The starting design is a 64-residue minibinder with two helices and a short strand, set against a putative transposase from Bacteroidales, possibly just one domain of that protein. All structures and binding effects described here are computed, and none is measured.

Target: MSKKSNYISTNRSKHYLKCHLIFVCKYRKPMLIGQLNDDIKQIFLSIANGSDFEIEVMETDQDHVHFLIRYIPRLSIAQIVRRLKQESARQIWLLHPTALRKQYWYQKLLWSDGYFVCSIGEASPDTIREYNIQSTLKSDELVLRHVL

Starting design: QKRIISLSEEEKAIWDAFKIVARYFLRRRRRDDDDDDDPETIVFTQEELLRLAKRLEEEEKRRQ

The two are predicted to dock like this:
Amino acid sequence: MSKKSNYISTNRSKHYLKCHLIFVCKYRKPMLIGQLNDDIKQIFLSIANGSDFEIEVMETDQDHVHFLIRYIPRLSIAQIVRRLKQESARQIWLLHPTALRKQYWYQKLLWSDGYFVCSIGEASPDTIREYNIQSTLKSDELVLRHVL
Amino acid sequence: QKRIISLSEEEKAIWDAFKIVARYFLRRRRRDDDDDDDPETIVFTQEELLRLAKRLEEEEKRRQ
């Protein structure tokens, strides 16, 4: 048997990637409250259960949701975002059409187009210690320009 | 319902930092009075989040 025939293809290295995602409700409406909030969280878990990624942590706060996502390298963050946004909006509109129509009365909306994302890489211990050192210096205008 | 997952101290720090930074961006958008603005996609590195979150926490303490 050749060594090549025994080779296990990509992704069998058992490496996972993680990212943080934040979705914001369109127009900053506080839609993630009450029964709708309970239902949207269950919908997200159901979507992840049928997908190639896992939601490790999820937290809602009225007008936004924060995820920690574990996924495999063949998925892109854009694909995960599209899956979560499109399917959650579709399903929540079936469950809460009256509440959603009241806030999004001429289009079936829920999420803003953009999102906040941070990919999780390995932060070195030195990088974490420098976190405090950097904050005592004059502000890092470059970082603030990226967010302003 | 939240899953019960053990986060490392580094993962917890990034989670908390991201919450602080995101609230800052969301709060500033409300003060703009322009409700046509959707949040743009913003990509952060871990180092950027940690630096910005620390600064924002220090600014909040000074205002109190």

The binder's first helix lies across the target's strands, with W15 and F18 against target H20, H66 and their neighbours. Binder E11, K19 and R23 form salt bridges with target K18, E59 and D61, respectively. The binder's strand pairs with the backbone of target Y115 and V117, and L49 of its second helix rests on target C118.

Each round alters the running best, and its replacements are carried forward only if the prediction improves. Positions always refer to the binder.

## Round 1

The replacements are K to R at position 2, P to I at 39 and I to Q at 42. Binder K2 has no lasting partner, loop residue P39 meets target V24, S112 and G114, and strand residue I42 lies along target Y115 to V117.

This design is more likely to bind, by the model, and becomes the running best. Binder I39 additionally reaches target F116, while Q42 keeps the backbone pairing and R2 stays free. Fuller hydrophobic cover of that target ring may help, but no replacement is isolated.

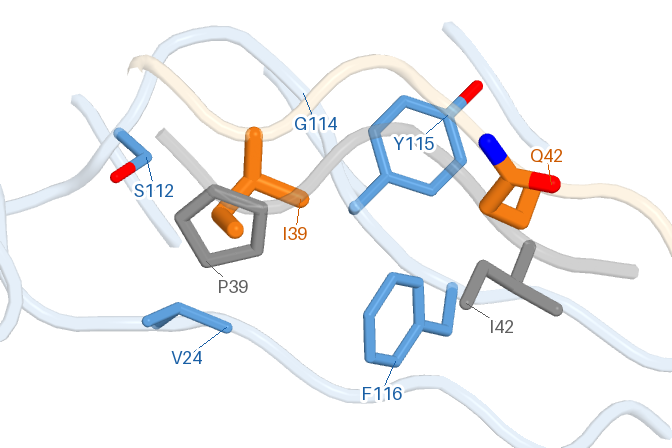
P to I at 39 and I to Q at 42 near target V24 and F116, with old side chains gray, new ones orange and target residues blue. These views use one predicted model apiece and draw its polar contacts as dashes; the text goes by what most predictions agree on, which may be fewer bonds.

## Round 2

Here E becomes Y at position 11, D becomes Y at 38 and L becomes I at 49. The two acids form salt bridges with target K18 and K26, and the leucine touches target C118.

The combination is predicted to be damaging. Binder Y11 hydrogen-bonds to target K18, Y38 disengages, and I49 still meets target C118. Lost charge pairing or the altered branching at 49 could be responsible.

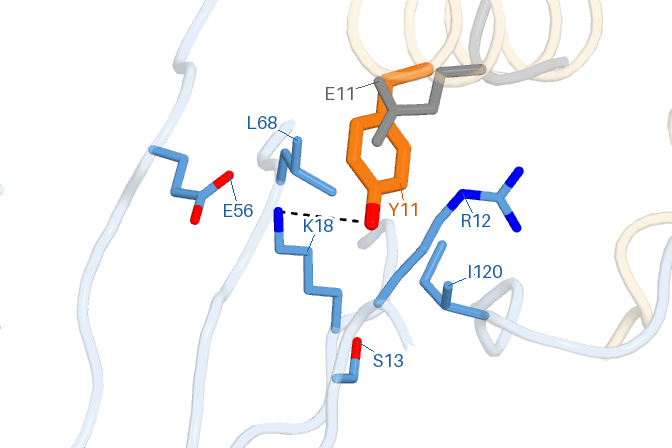
E to Y at 11, with target K18, E56 and L68.

## Round 3

This round changes S to N at position 6, R to E at 30 and E to D at 57. Only binder R30 engages the target, leaning on its R28 and pairing with its D63.

Predicted binding is essentially unchanged. Binder E30 merely grazes target R28, suggesting that this loop's salt bridge is dispensable.

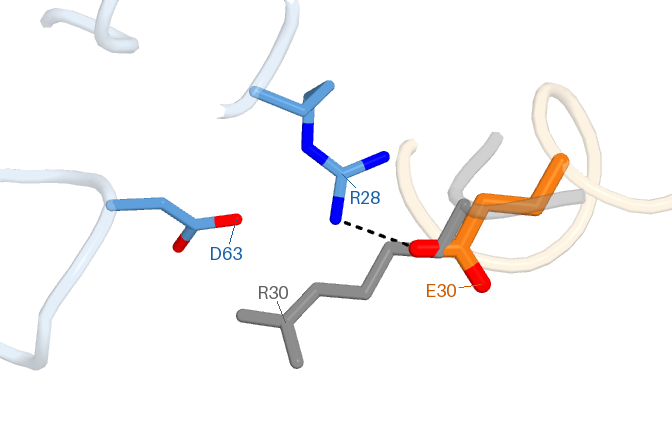
R to E at 30, beside target R28 and D63.

## Round 4

R to W at positions 29 and 30 accompanies L to V at 50. Both loop arginines contact target R28, the second also bridges to target D63, and the leucine has no consistent partner in the running best.

The model finds the set tolerated, without benefit. Binder W29 rests against target R28 and W30 only brushes it. The arginines' lost polar bonds seem to matter little.

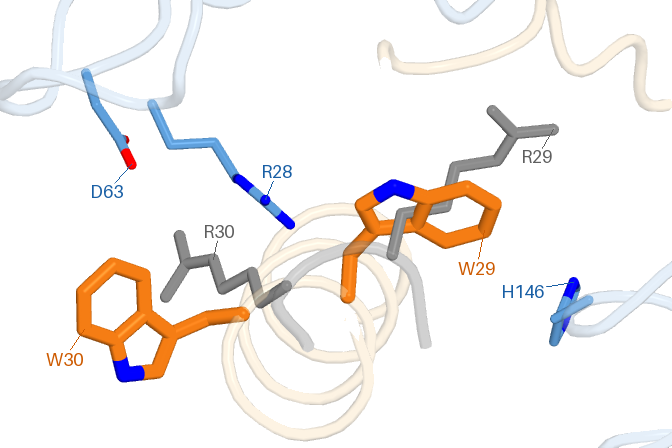
R to W at 29 and 30, near target R28, D63 and H146.

## Round 5

The second helix receives L to R at position 49, L to M at 50 and E to M at 57. Of these, only binder L49 contacts the target, at C118.

By the model, the result is far less likely to bind. Binder R49 keeps that contact and hydrogen-bonds to target H20, the methionines stay unengaged, and the binder moves. A long, charged side chain may fit poorly in the leucine's place, although the methionines cannot be excluded.

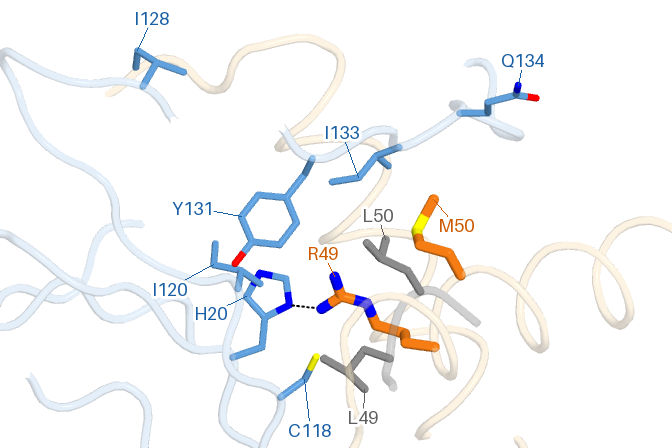
L to R at 49 and L to M at 50, with target H20, C118 and Y131.

## Round 6

A to L at position 22 enlarges a first-helix residue that touches target F116.

The replacement is predicted to be neutral. The leucine also reaches target I22 and H64, but the binder resettles and its W15 leaves target M58, so gains and losses may cancel.

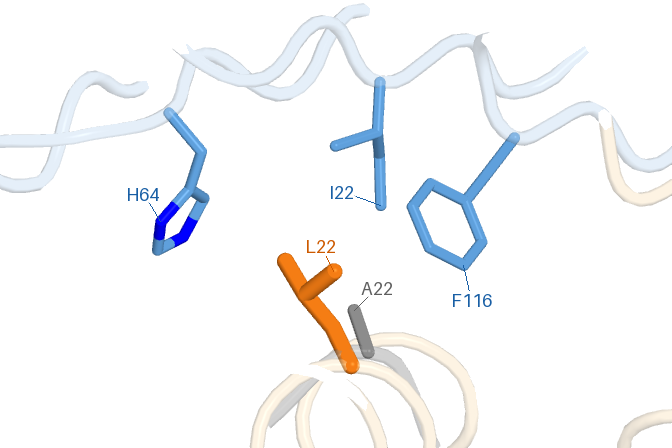
A to L at 22, among target I22, H64 and F116.

## Round 7

The sole replacement is L to F at position 49, where the leucine adjoins target C118.

It is predicted to be severely damaging. The ring still meets target C118, while binder A22, R29 and R30 lose interactions elsewhere. The contacts do not explain so large an effect, but the site may be too tight for an aromatic ring.

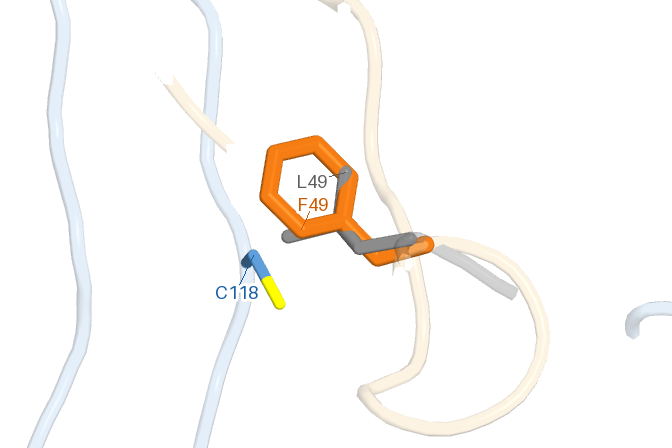
L to F at 49 beside target C118, with the old binder overlaid on the new pose.

## Round 8

F to I at position 25 alters a first-helix residue lying against target F116.

The change is predicted to be advantageous and joins the running best. The isoleucine keeps the same partner, and as the binder repositions, its F44 gains contact with target F116 while its A22 loses it. The smaller side chain may allow better seating, though the contacts alone do not settle the cause.

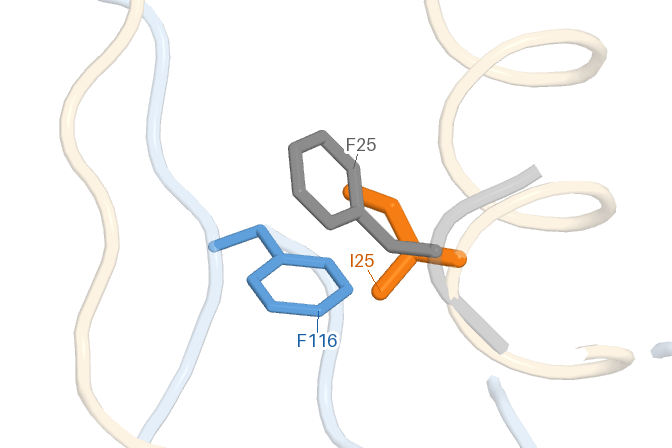
F to I at 25, against target F116.

## Round 9

The replacements are E to P at position 40, Q to E at 46 and R to E at 51. Binder E40 skims target G114 to F116, Q46 touches target I120, and R51 is unpartnered.

The modelled likelihood of binding holds level. Binder P40 remains peripheral, and E46 adds a hydrogen bond to the backbone of target G121, apparently with little net benefit.

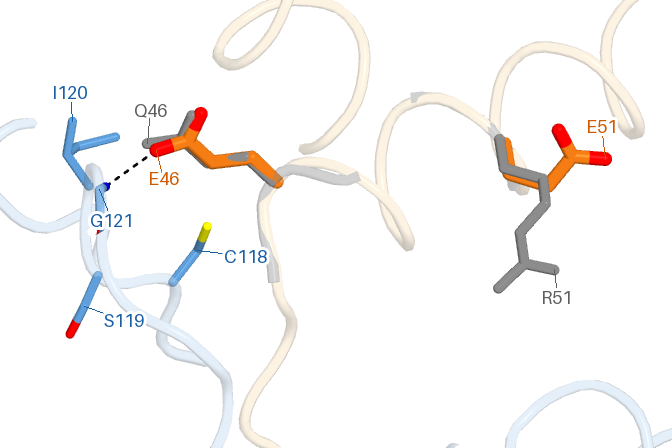
Q to E at 46 and R to E at 51, with target I120 and G121 and the old binder overlaid.

## Round 10

This round combines F to M at position 18, Q to Y at 42 and V to L at 43. Binder F18 sits among target H20, I22, H66 and F116 to C118, while the two strand residues run along target Y115 to V117.

Together they are predicted to be tolerated. All three keep their partners, probably because flexible methionine can fill a hydrophobic site and strand pairing relies on the backbone.

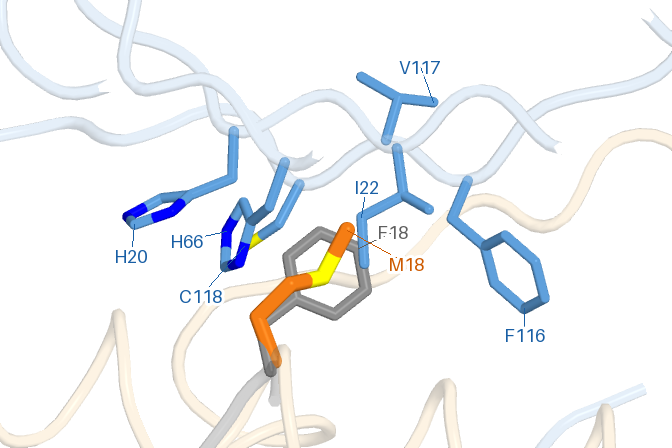
F to M at 18 among target H20, I22, H66 and F116, with the old binder overlaid.

## Round 11

D to I at position 34 affects a loop residue with no persistent hold on the target.

Binding is about as likely as before, by the model. The isoleucine finds no partner either, which may explain the indifference.

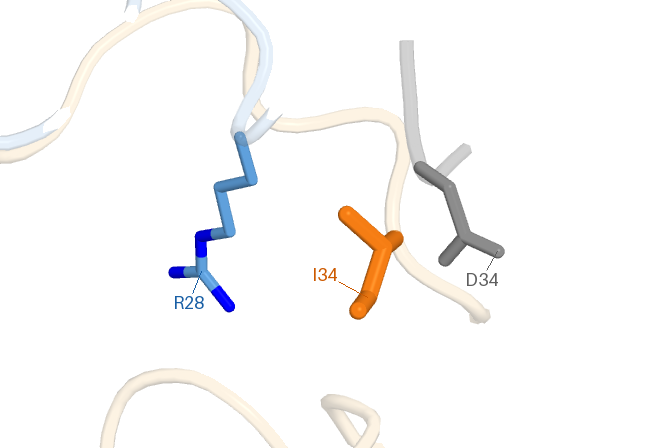
D to I at 34, with target R28 and the old binder overlaid.

## Round 12

I to G at position 4 comes with K to E at 19 and Q to N at 42. Binder I4 is free, K19 pairs with target E59, and Q42 bonds to the backbone of target Y115 and V117.

The prediction scarcely moves. Binder N42 preserves the pairing, and E19 hydrogen-bonds to target H64 and H66, perhaps compensating for the lost salt bridge. Binder F44 also slips off target F116.

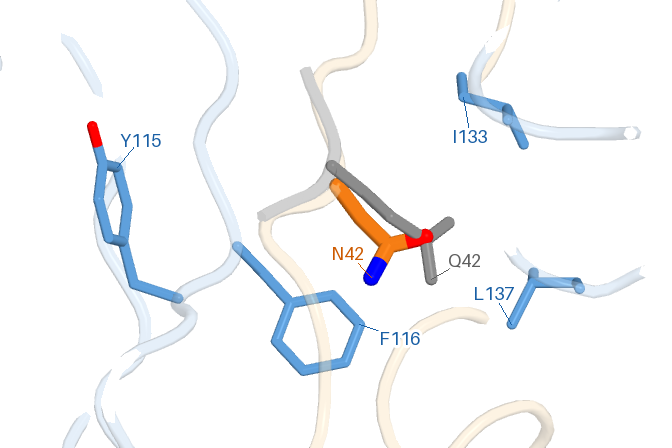
Q to N at 42 near target Y115 and F116, with the old binder overlaid.

## Round 13

I to L at position 5 changes a loop residue that meets target E56 and V57.

The model treats it as neutral. The leucine retains only target E56, so the other contact appears minor.

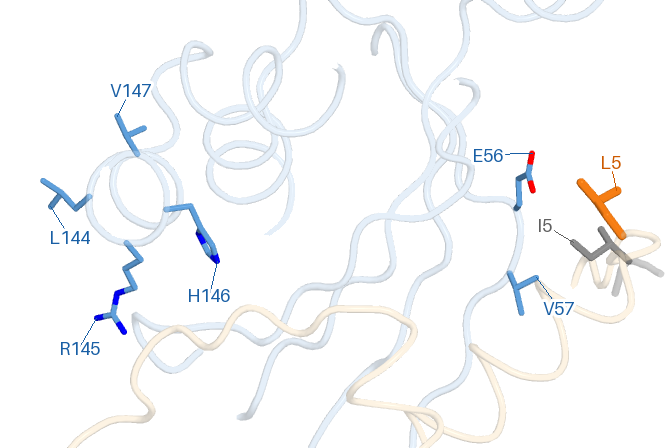
I to L at 5, beside target E56 and V57.

## Round 14

R to V at position 2 removes a charge that has no regular target partner.

It is predicted to be tolerated. The valine is equally unengaged, which suggests that the gain in round 1 owes more to position 39 or 42.

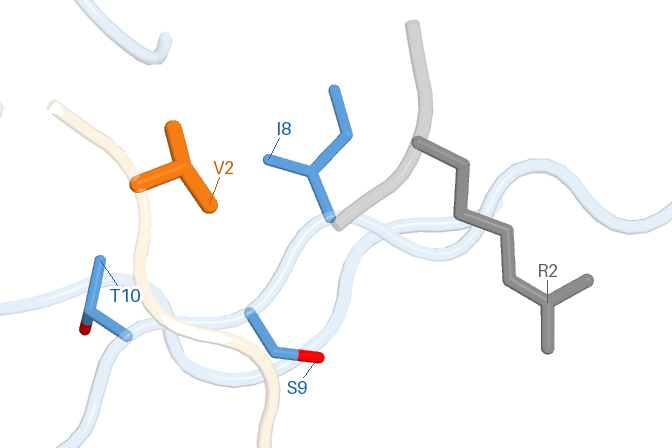
R to V at 2, with target I8, S9 and T10 and the old binder overlaid.

## Round 15

The replacements are S to P at position 6, K to S at 19 and D to N at 38. Binder S6 is free, K19 bridges to target E59, and D38 bonds to target K26 and S112.

The design is neither more nor less likely to bind, by the model. Binder S19 hydrogen-bonds to target H66, N38 lets go, and the residues flanking P6 pair with the backbone of target V143 and R145. These bonds may offset the missing salt bridges.

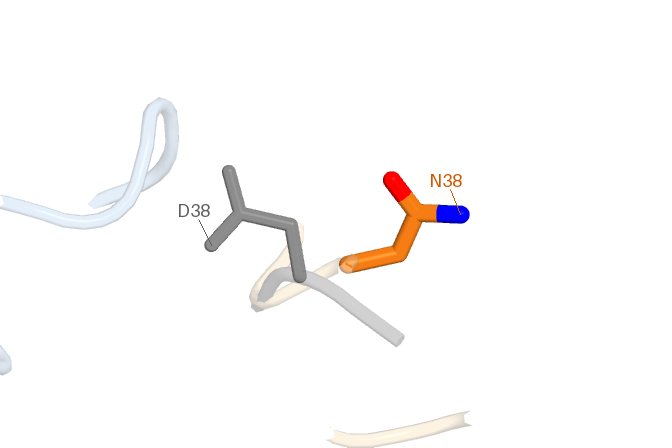
D to N at 38, with the old binder overlaid and no target residue near enough to draw.

## Round 16

R to F at position 3 joins W to F at 15 and K to S at 19. Binder R3 is unpartnered, W15 spans target H20, V57 to E59 and H66 to L68, and K19 pairs with target E59.

The predicted effect is neutral. Binder F15 misses target M58 and F67, but F3 reaches target L45 and M58, and S19 hydrogen-bonds to target E59 and H66. The newly engaged N-terminus may make up for the smaller ring.

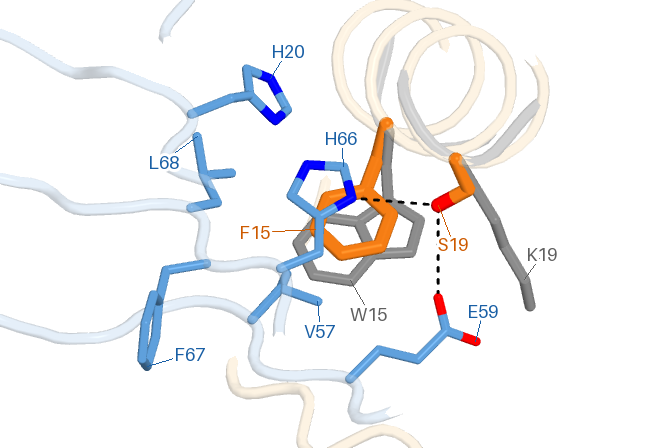
W to F at 15 and K to S at 19 near target H20, E59 and H66, with the old binder overlaid.

## Round 17

I to Y at position 4 places a ring at a loop site that lacks a stable contact.

The replacement is predicted to be tolerated. The tyrosine reaches target V57 while binder I25 parts from target F116, possibly an even trade.

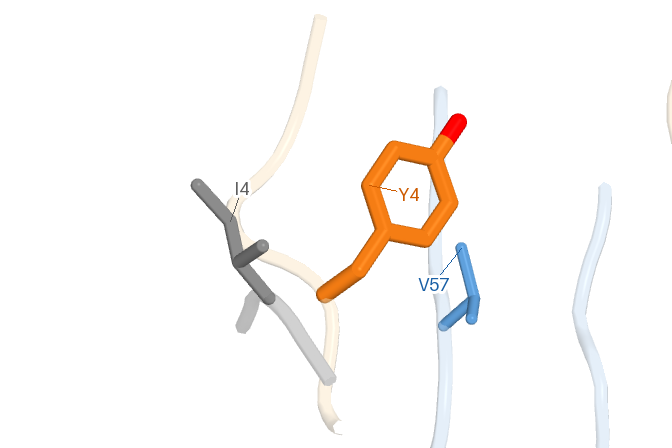
I to Y at 4 beside target V57, with the old binder overlaid.

## Round 18

F to L at position 44 alters a strand residue that touches target F116 and pairs with the backbone of target V117.

The variant is less likely to bind, by the model. The leucine keeps the backbone bond but loses target F116, and the binder moves. That contact also disappears in round 12 without net penalty, so the ring may additionally support the binder's own seating.

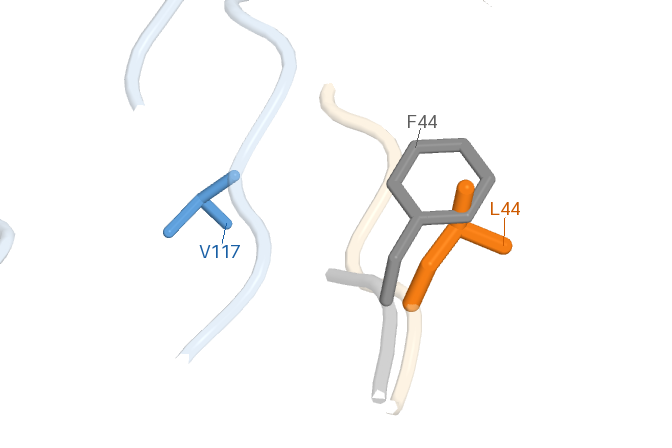
F to L at 44 beside target V117, with the old binder overlaid.

## Round 19

L to Y at position 7 replaces a loop residue resting on target V57.

Predicted binding stays much the same. The tyrosine holds no lasting contact, implying that this position contributes little.

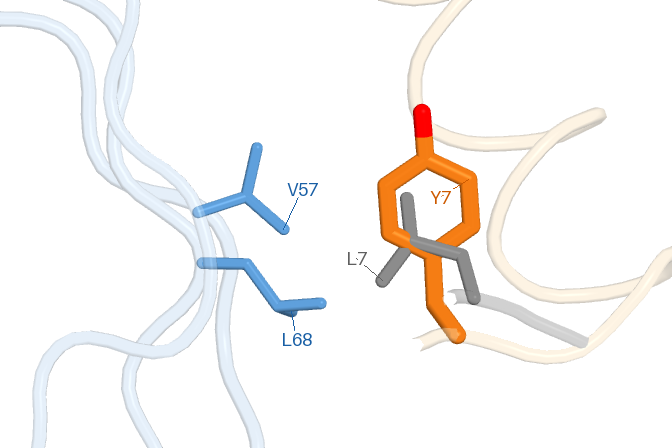
L to Y at 7, with target V57 and L68 and the old binder overlaid.

## The overall best design

The best design carries K to R at position 2, P to I at 39 and I to Q at 42 from round 1, plus F to I at 25 from round 8. It is more likely to bind than the start, by the model, and its interface is predicted with confidence.

Final design: QRRIISLSEEEKAIWDAFKIVARYILRRRRRDDDDDDDIETQVFTQEELLRLAKRLEEEEKRRQ

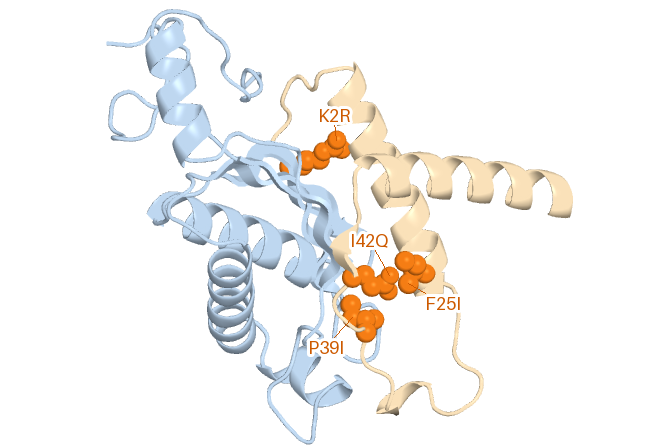
The final complex, with the target pale blue, the binder pale orange and side chains that differ from the start as orange spheres.

The predictions favor a hydrophobic helix face across target H20, I22 and H66, with large nonpolar residues at binder positions 15 and 18. Tryptophan and phenylalanine serve there, and phenylalanine and methionine, respectively, are tolerated alongside other replacements. Around target F116, the favored design has isoleucine at 25, phenylalanine at 44, an untested leucine at 26 and isoleucine at 39, whose benefit is never isolated. Backbone pairing with target Y115 and V117 persists with varied side chains at 42.

Salt bridges from positions 19, 30 and 38 appear exchangeable, the evidence at 11 is ambiguous, and extra contacts near the binder's N-terminus bring no predicted gain. The predictions argue against shrinking the ring at 44 to leucine and, most strongly, against phenylalanine at 49 beside target C118. Arginine and isoleucine there also occur only in designs with poorer predicted binding, leaving leucine the favored side chain at 49.